# Mutating a nanobody at its interface with CsbD

The target was the general stress protein CsbD from Chryseobacterium: METNHNRPRIPFKITGDWKTQSKQLKEKFSVLTDWDLLFTEGKERELIEKVGNRLRKNREEVIDLLKYMNLSSI

The starting binder was a 124-residue nanobody (VHH): QVQLQESGGGLVQAGGSLRLSCAASEHAIRYLPLGWFRQAPGKEREFVAAISASGGRTYYADSVKGRFTISRDNAKRTQYLQMSSLKPEDTAVYYCAAQLPGLFSSRRESYLYWGQGTQVTVSS

The site was a mostly helical patch of the target, running from Glu61 to Leu71, with nearby residues including Phe29, Lys57 and Ser72. Six binder residues packed against target Tyr68: framework Val2, CDR1 residues Ala28, Tyr31 and Leu32, and CDR3 residues Leu100 and Tyr113. Binder Pro101 lay farther along the helix.

All structures here were computer models, and the effects on binding were predicted from them, not measured. Residues are numbered sequentially along each chain, without an antibody numbering scheme. Each candidate was built on and compared with the working design, the best so far.

## Candidate 1: Tyr31Trp

Tyr31Trp in CDR1 produced a large predicted loss. The binder's tyrosine had lain across target Asp64, Lys67, Tyr68 and Leu71, a mixed surface suited to a flat ring with a polar tip. With tryptophan the nanobody could not be placed confidently, perhaps because the broader ring did not fit there.

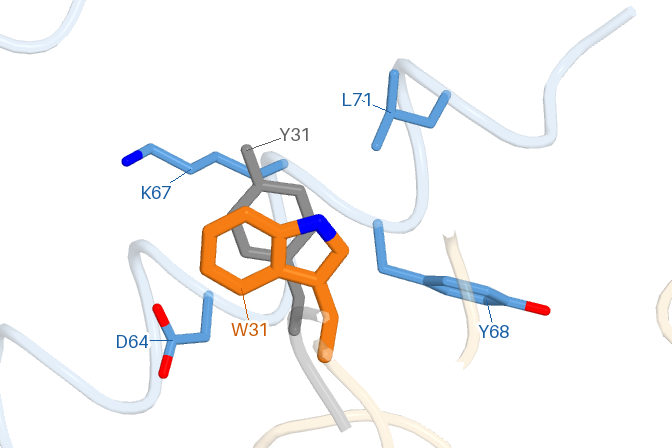
Tyr31Trp beside target Asp64, Lys67, Tyr68 and Leu71, with the old side chain gray, the new one orange and target residues blue. Only one of the repeated predictions is pictured each time, with dashes for its possible hydrogen bonds; only those that persist from model to model count as bonds in the text.

## Candidate 2: Leu100Trp

Leu100Trp in CDR3 came out far behind in the prediction. Leucine had made hydrophobic contact with target Phe29 and Tyr68, whereas tryptophan gave no reliable binding mode. A rigid double ring may have been too bulky for the space beside those two aromatics.

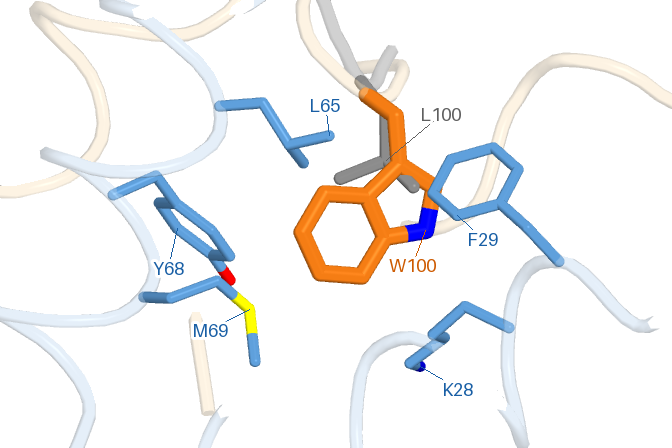
Leu100Trp with target Lys28, Phe29, Leu65, Tyr68 and Met69.

## Candidate 3: Ala28Asp/Ser54Arg/Gly102Ser

Together, Ala28Asp/Ser54Arg/Gly102Ser gave a large predicted loss and an uncertain complex. Binder Ala28 had nestled against target Tyr68, Leu71 and Ser72, where burying a carboxylate could be costly. Ser54 in CDR2 had made no consistent contact, and Gly102 in CDR3 had only grazed target Lys57 and Glu61. Their separate effects could not be resolved.

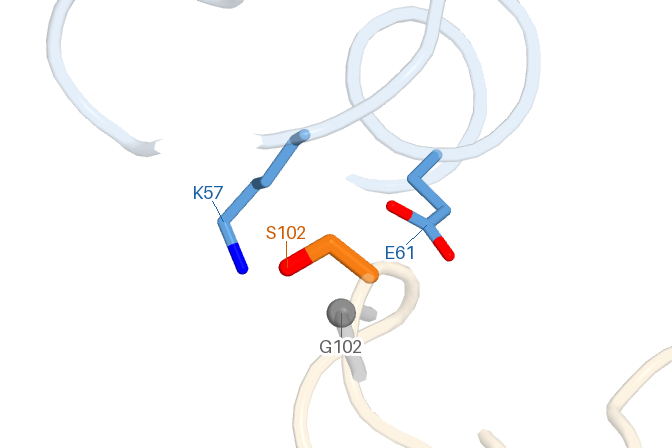
Gly102Ser, overlaid on the earlier pose, near target Lys57 and Glu61.

## Candidate 4: Ala28Pro/Pro101Gly/Leu103Thr

Ala28Pro/Pro101Gly/Leu103Thr also fell far behind in the prediction, with no dependable pose. Binder Pro101 had packed against target Glu61, Asp64 and Leu65 while its backbone hydrogen-bonded to Lys57. Glycine removed that ring and probably loosened CDR3, while the new proline could have strained CDR1. Leu103 had merely brushed target Glu61. Any of the three might have contributed.

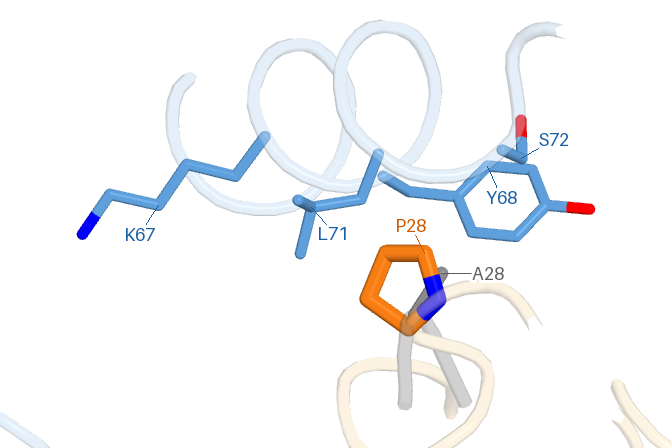
Ala28Pro, overlaid on the earlier pose, with target Lys67, Tyr68, Leu71 and Ser72.

## Candidate 5: Ala28Met

On its own, Ala28Met caused a large predicted loss. Alanine's methyl group had fitted against target Tyr68, Leu71 and Ser72, but the methionine variant could not be positioned reliably. Since both residues are nonpolar, the likely problem was size.

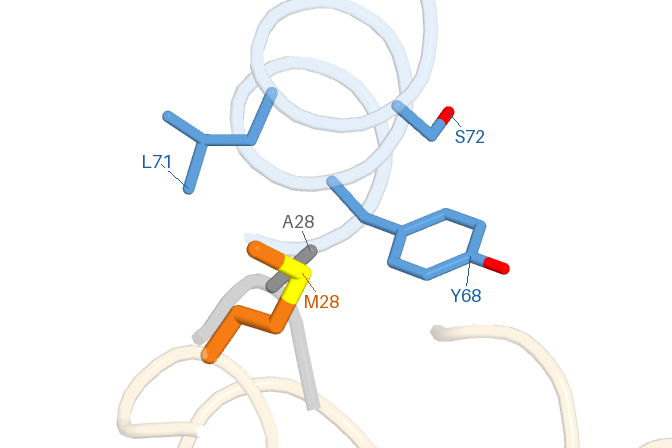
Ala28Met with target Tyr68, Leu71 and Ser72.

## Candidate 6: Leu32Ile

The prediction put Leu32Ile far behind the working design. The CDR1 leucine had packed against target Tyr68, and its isomer left the binding mode unresolved. Moving the branch next to the backbone may have disturbed that packing or the shape of the loop.

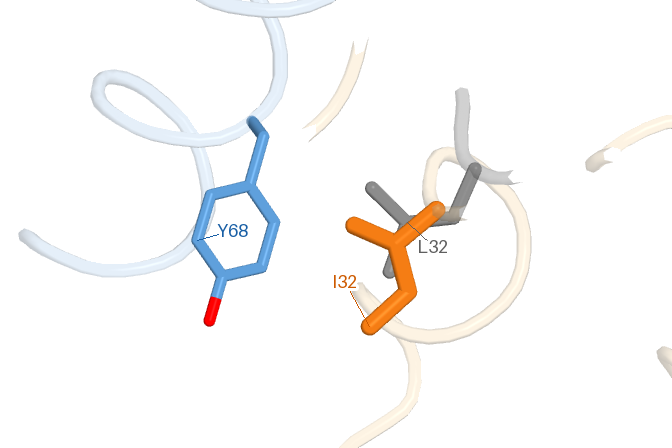
Leu32Ile beside target Tyr68.

## Candidate 7: Glu26Ser/Leu103Phe/Tyr113Thr

Glu26Ser/Leu103Phe/Tyr113Thr came out behind in the prediction, though less severely. Binder Glu26 in CDR1 had only skimmed target Leu71 and Ser72, as Leu103 had Glu61. Tyr113, however, had both packed against target Tyr68 and hydrogen-bonded to it. Shortening it was a plausible cause, but with three mutations and no trustworthy pose, that remained a guess.

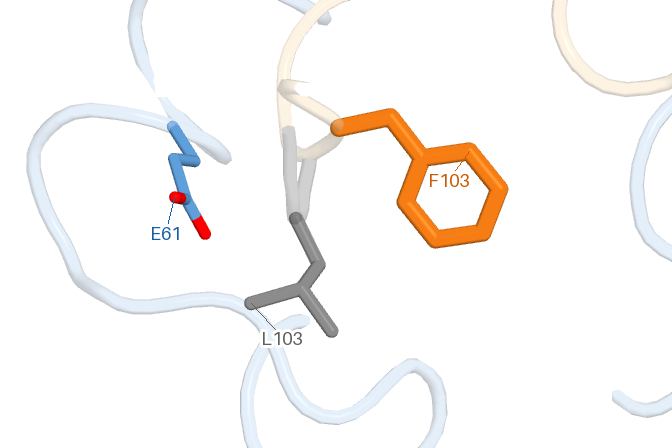
Leu103Phe, overlaid on the earlier pose, near target Glu61.

## Candidate 8: Ala28Arg/Ala53Glu/Tyr113Pro

A large predicted loss followed Ala28Arg/Ala53Glu/Tyr113Pro, and the complex was poorly defined. Arginine brought bulk and charge to alanine's close contact, and proline removed the side chain that had hydrogen-bonded to target Tyr68. Binder Ala53 in CDR2 had lightly touched target Asp64, which could repel a glutamate. None of these effects was isolated.

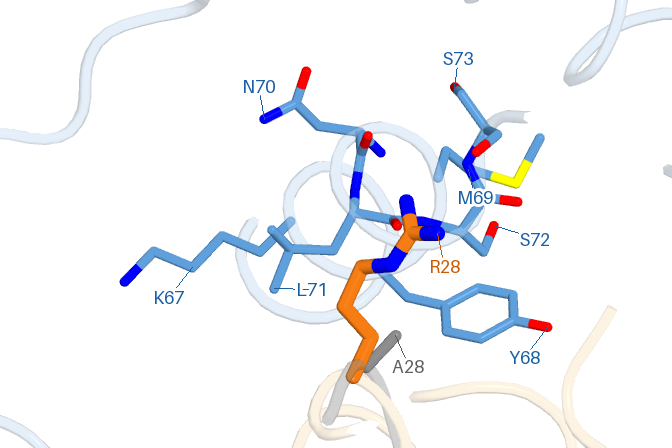
Ala28Arg, overlaid on the earlier pose, beside target residues Lys67 through Ser73.

## Candidate 9: Leu32Gln

Leu32Gln brought a large predicted loss. A polar amide replaced the hydrocarbon that had rested on target Tyr68, and no convincing pose emerged. Taken with the isoleucine result, this suggested that both leucine's shape and its hydrophobicity mattered.

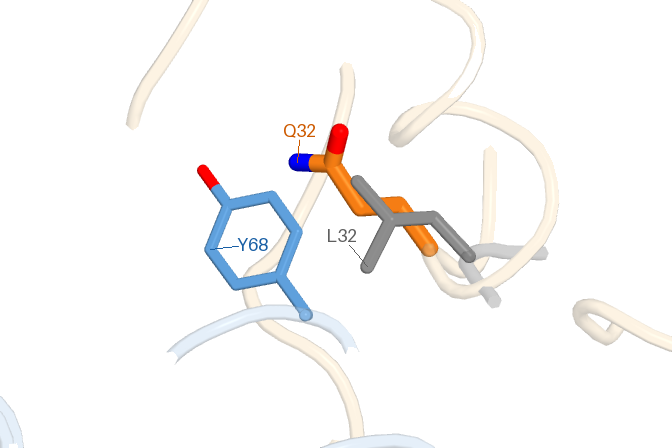
Leu32Gln beside target Tyr68.

## Candidate 10: Pro33Val

With Pro33Val in CDR1, the design came out behind in the prediction and its placement became uncertain. Binder Pro33 had made no lasting contact with the target, so contacts did not explain this. Its ring may have helped hold the neighboring Tyr31 and Leu32 in position.

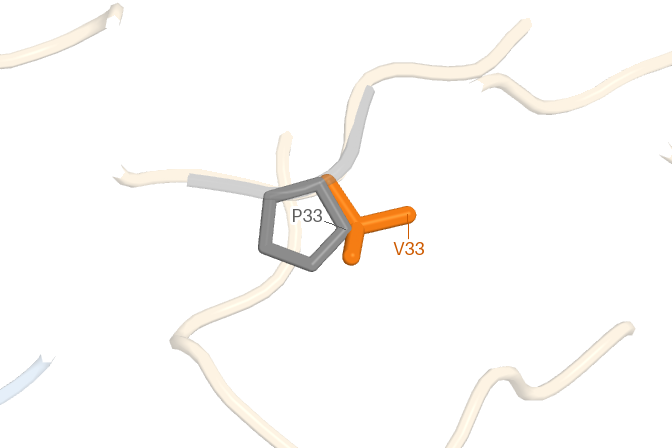
Pro33Val, with no target residue close enough to be drawn.

## Candidate 11: Leu103Pro

Leu103Pro in CDR3 gave a predicted gain. Leucine had just reached target Glu61, and proline made similarly faint contact with Glu61 and Arg56. That hardly accounted for the result, though proline may have stiffened the loop in a useful conformation. This candidate became the working design.

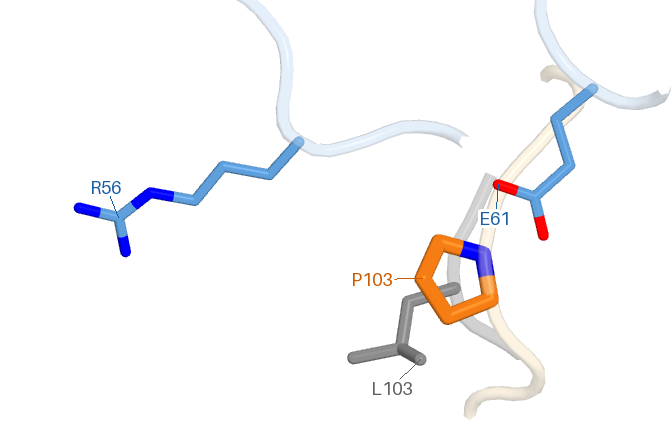
Leu103Pro near target Arg56 and Glu61.

## Candidate 12: His27Trp

His27Trp in CDR1 landed far behind the new working design in the prediction. Histidine had made only glancing contact with target Leu71, yet tryptophan left the pose in doubt. So small a contact explained little, but the larger ring might have distorted the loop beside binder Ala28.

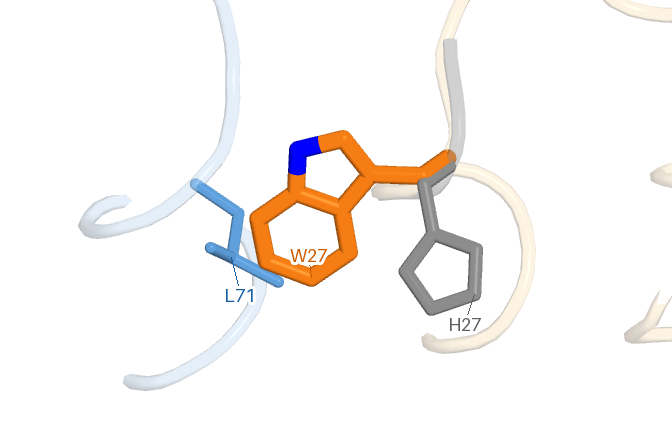
His27Trp, overlaid on the earlier pose, near target Leu71.

## Candidate 13: Ala28Lys/Leu32Pro/Pro103Ser

For Ala28Lys/Leu32Pro/Pro103Ser the predicted loss was large, with no settled binding mode. The combination replaced two CDR1 residues that had packed on target Tyr68, and removed the recently added proline near target Arg56 and Glu61. Crowding by lysine and altered loop geometry were both plausible causes, but could not be separated.

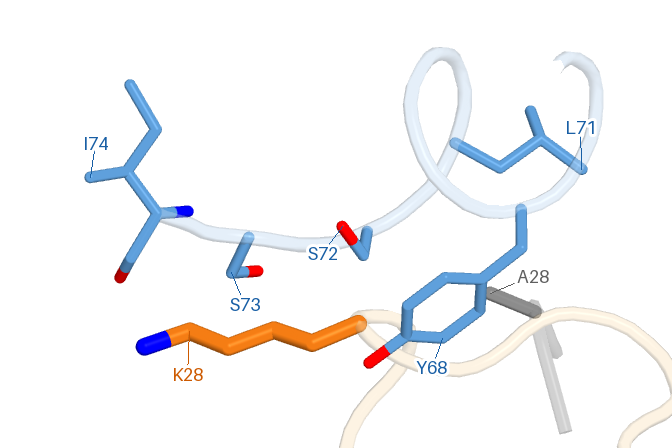
Ala28Lys, overlaid on the earlier pose, with target Tyr68, Leu71, Ser72, Ser73 and Ile74.

## Candidate 14: Ala28Leu/Tyr31Ile/Pro101Leu

Ala28Leu/Tyr31Ile/Pro101Leu came out far behind in the prediction. All three binder positions had packed along the target helix, together spanning Glu61 to Ser72, and the variant could not be placed with confidence. The new side chains were all hydrophobic, which suggested that greasy surface was no substitute for the original shapes.

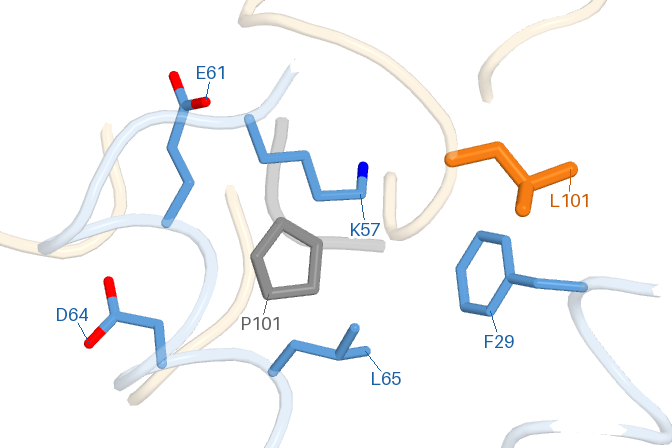
Pro101Leu, overlaid on the earlier pose, with target Phe29, Lys57, Glu61, Asp64 and Leu65.

## Candidate 15: Tyr31His

The predicted loss from Tyr31His was large, and the pose was unreliable. Histidine's smaller, more polar ring probably could not cover the target surface from Asp64 to Leu71 as tyrosine had. Since tryptophan had also lost, aromaticity alone appeared insufficient.

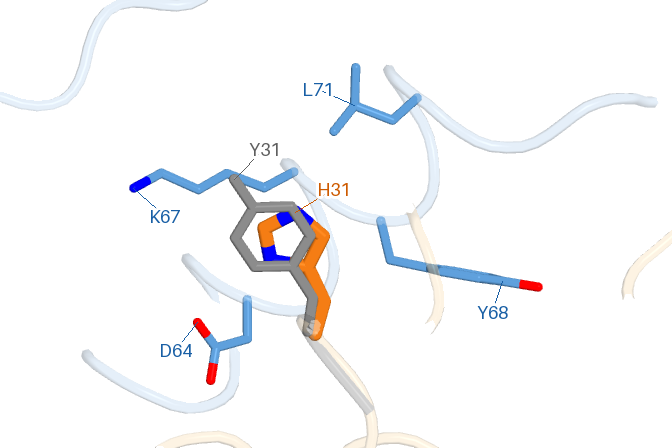
Tyr31His, overlaid on the earlier pose, with target Asp64, Lys67, Tyr68 and Leu71.

## Candidate 16: Tyr113Asp

Tyr113Asp in CDR3 resulted in a predicted loss. Like tyrosine, aspartate packed against and hydrogen-bonded to target Tyr68, and it added a salt bridge to target Lys28. But the nanobody shifted. Binder Leu100 picked up target Lys57 and Leu65, and binder Leu112 reached Tyr68, while Tyr31 and Leu100 both lost their packing on that ring. The new contacts apparently did not repay the disruption.

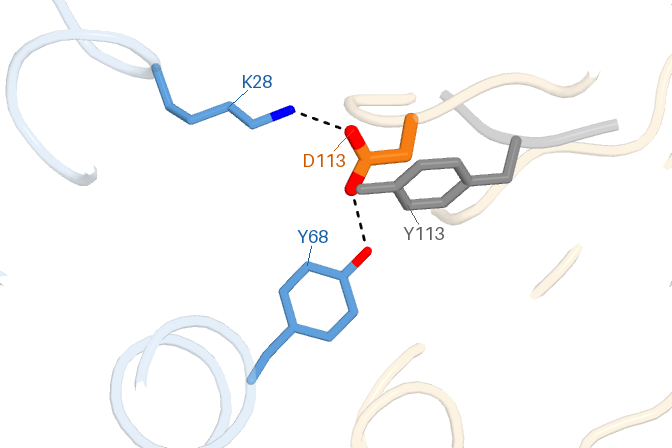
Tyr113Asp with target Lys28 and Tyr68.

## Candidate 17: Gln99Lys/Leu100Met/Leu112Glu

Three CDR3 mutations, Gln99Lys/Leu100Met/Leu112Glu, came out ahead in the prediction. Binder Leu112 had scarcely touched target Lys28, whereas glutamate formed a salt bridge with it, this time with Tyr113 retained. Flexible Met100 kept leucine's contact with target Tyr68 and exchanged Phe29 for Lys28. Neither glutamine nor lysine at 99 engaged the target steadily. Elsewhere, binder Gln1 gained a backbone-to-backbone hydrogen bond with target Ser73. The salt bridge was an appealing explanation, but the gain belonged to the set, and all three were kept.

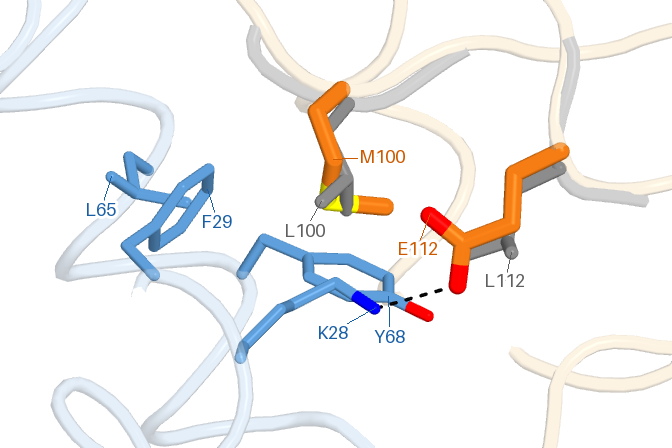
Leu100Met and Leu112Glu with target Lys28, Phe29, Leu65 and Tyr68.

## The final design

The best design carried Gln99Lys/Leu100Met/Leu103Pro/Leu112Glu: QVQLQESGGGLVQAGGSLRLSCAASEHAIRYLPLGWFRQAPGKEREFVAAISASGGRTYYADSVKGRFTISRDNAKRTQYLQMSSLKPEDTAVYYCAAKMPGPFSSRRESYEYWGQGTQVTVSS

It came out far ahead of the starting nanobody in the prediction, with a moderately confident interface. All four mutations lay in CDR3. In this model, the unchanged binder Glu26 also hydrogen-bonded to the backbone and side chain of target Ser73.

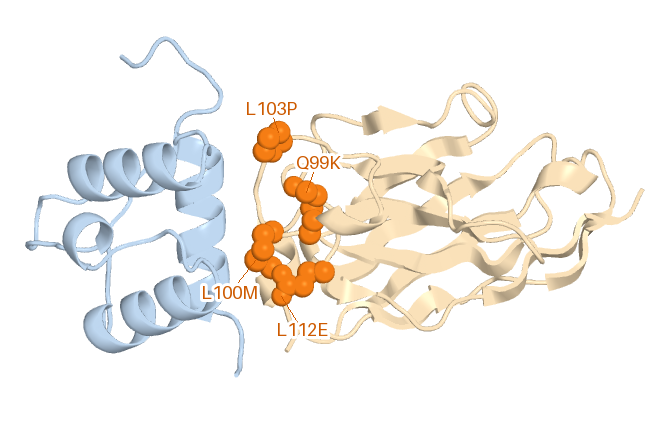
The final complex, with the target pale blue, the binder pale orange and side chains that differ from the start as orange spheres.

## What this target wants from a binder

The predictions favored a close fit around target Tyr68. On the binder, that meant Val2, a small alanine at 28, tyrosine at 31, leucine at 32, leucine or methionine at 100, and a tyrosine at 113 that both packed and hydrogen-bonded. Pro101 covered the helix near target Leu65 and held Lys57 through its backbone, although it was never mutated alone.

Around that core, the models favored prolines at binder positions 33 and 103, possibly for loop shape. Target Lys28 offered a partner for an acid, which was part of a predicted gain at binder position 112 but gave a loss at 113.

The predictions argued against tryptophan at binder positions 27, 31 and 100, extra bulk at 28, even conservative swaps at 31 and 32, and adding a salt bridge at the expense of the packing around target Tyr68.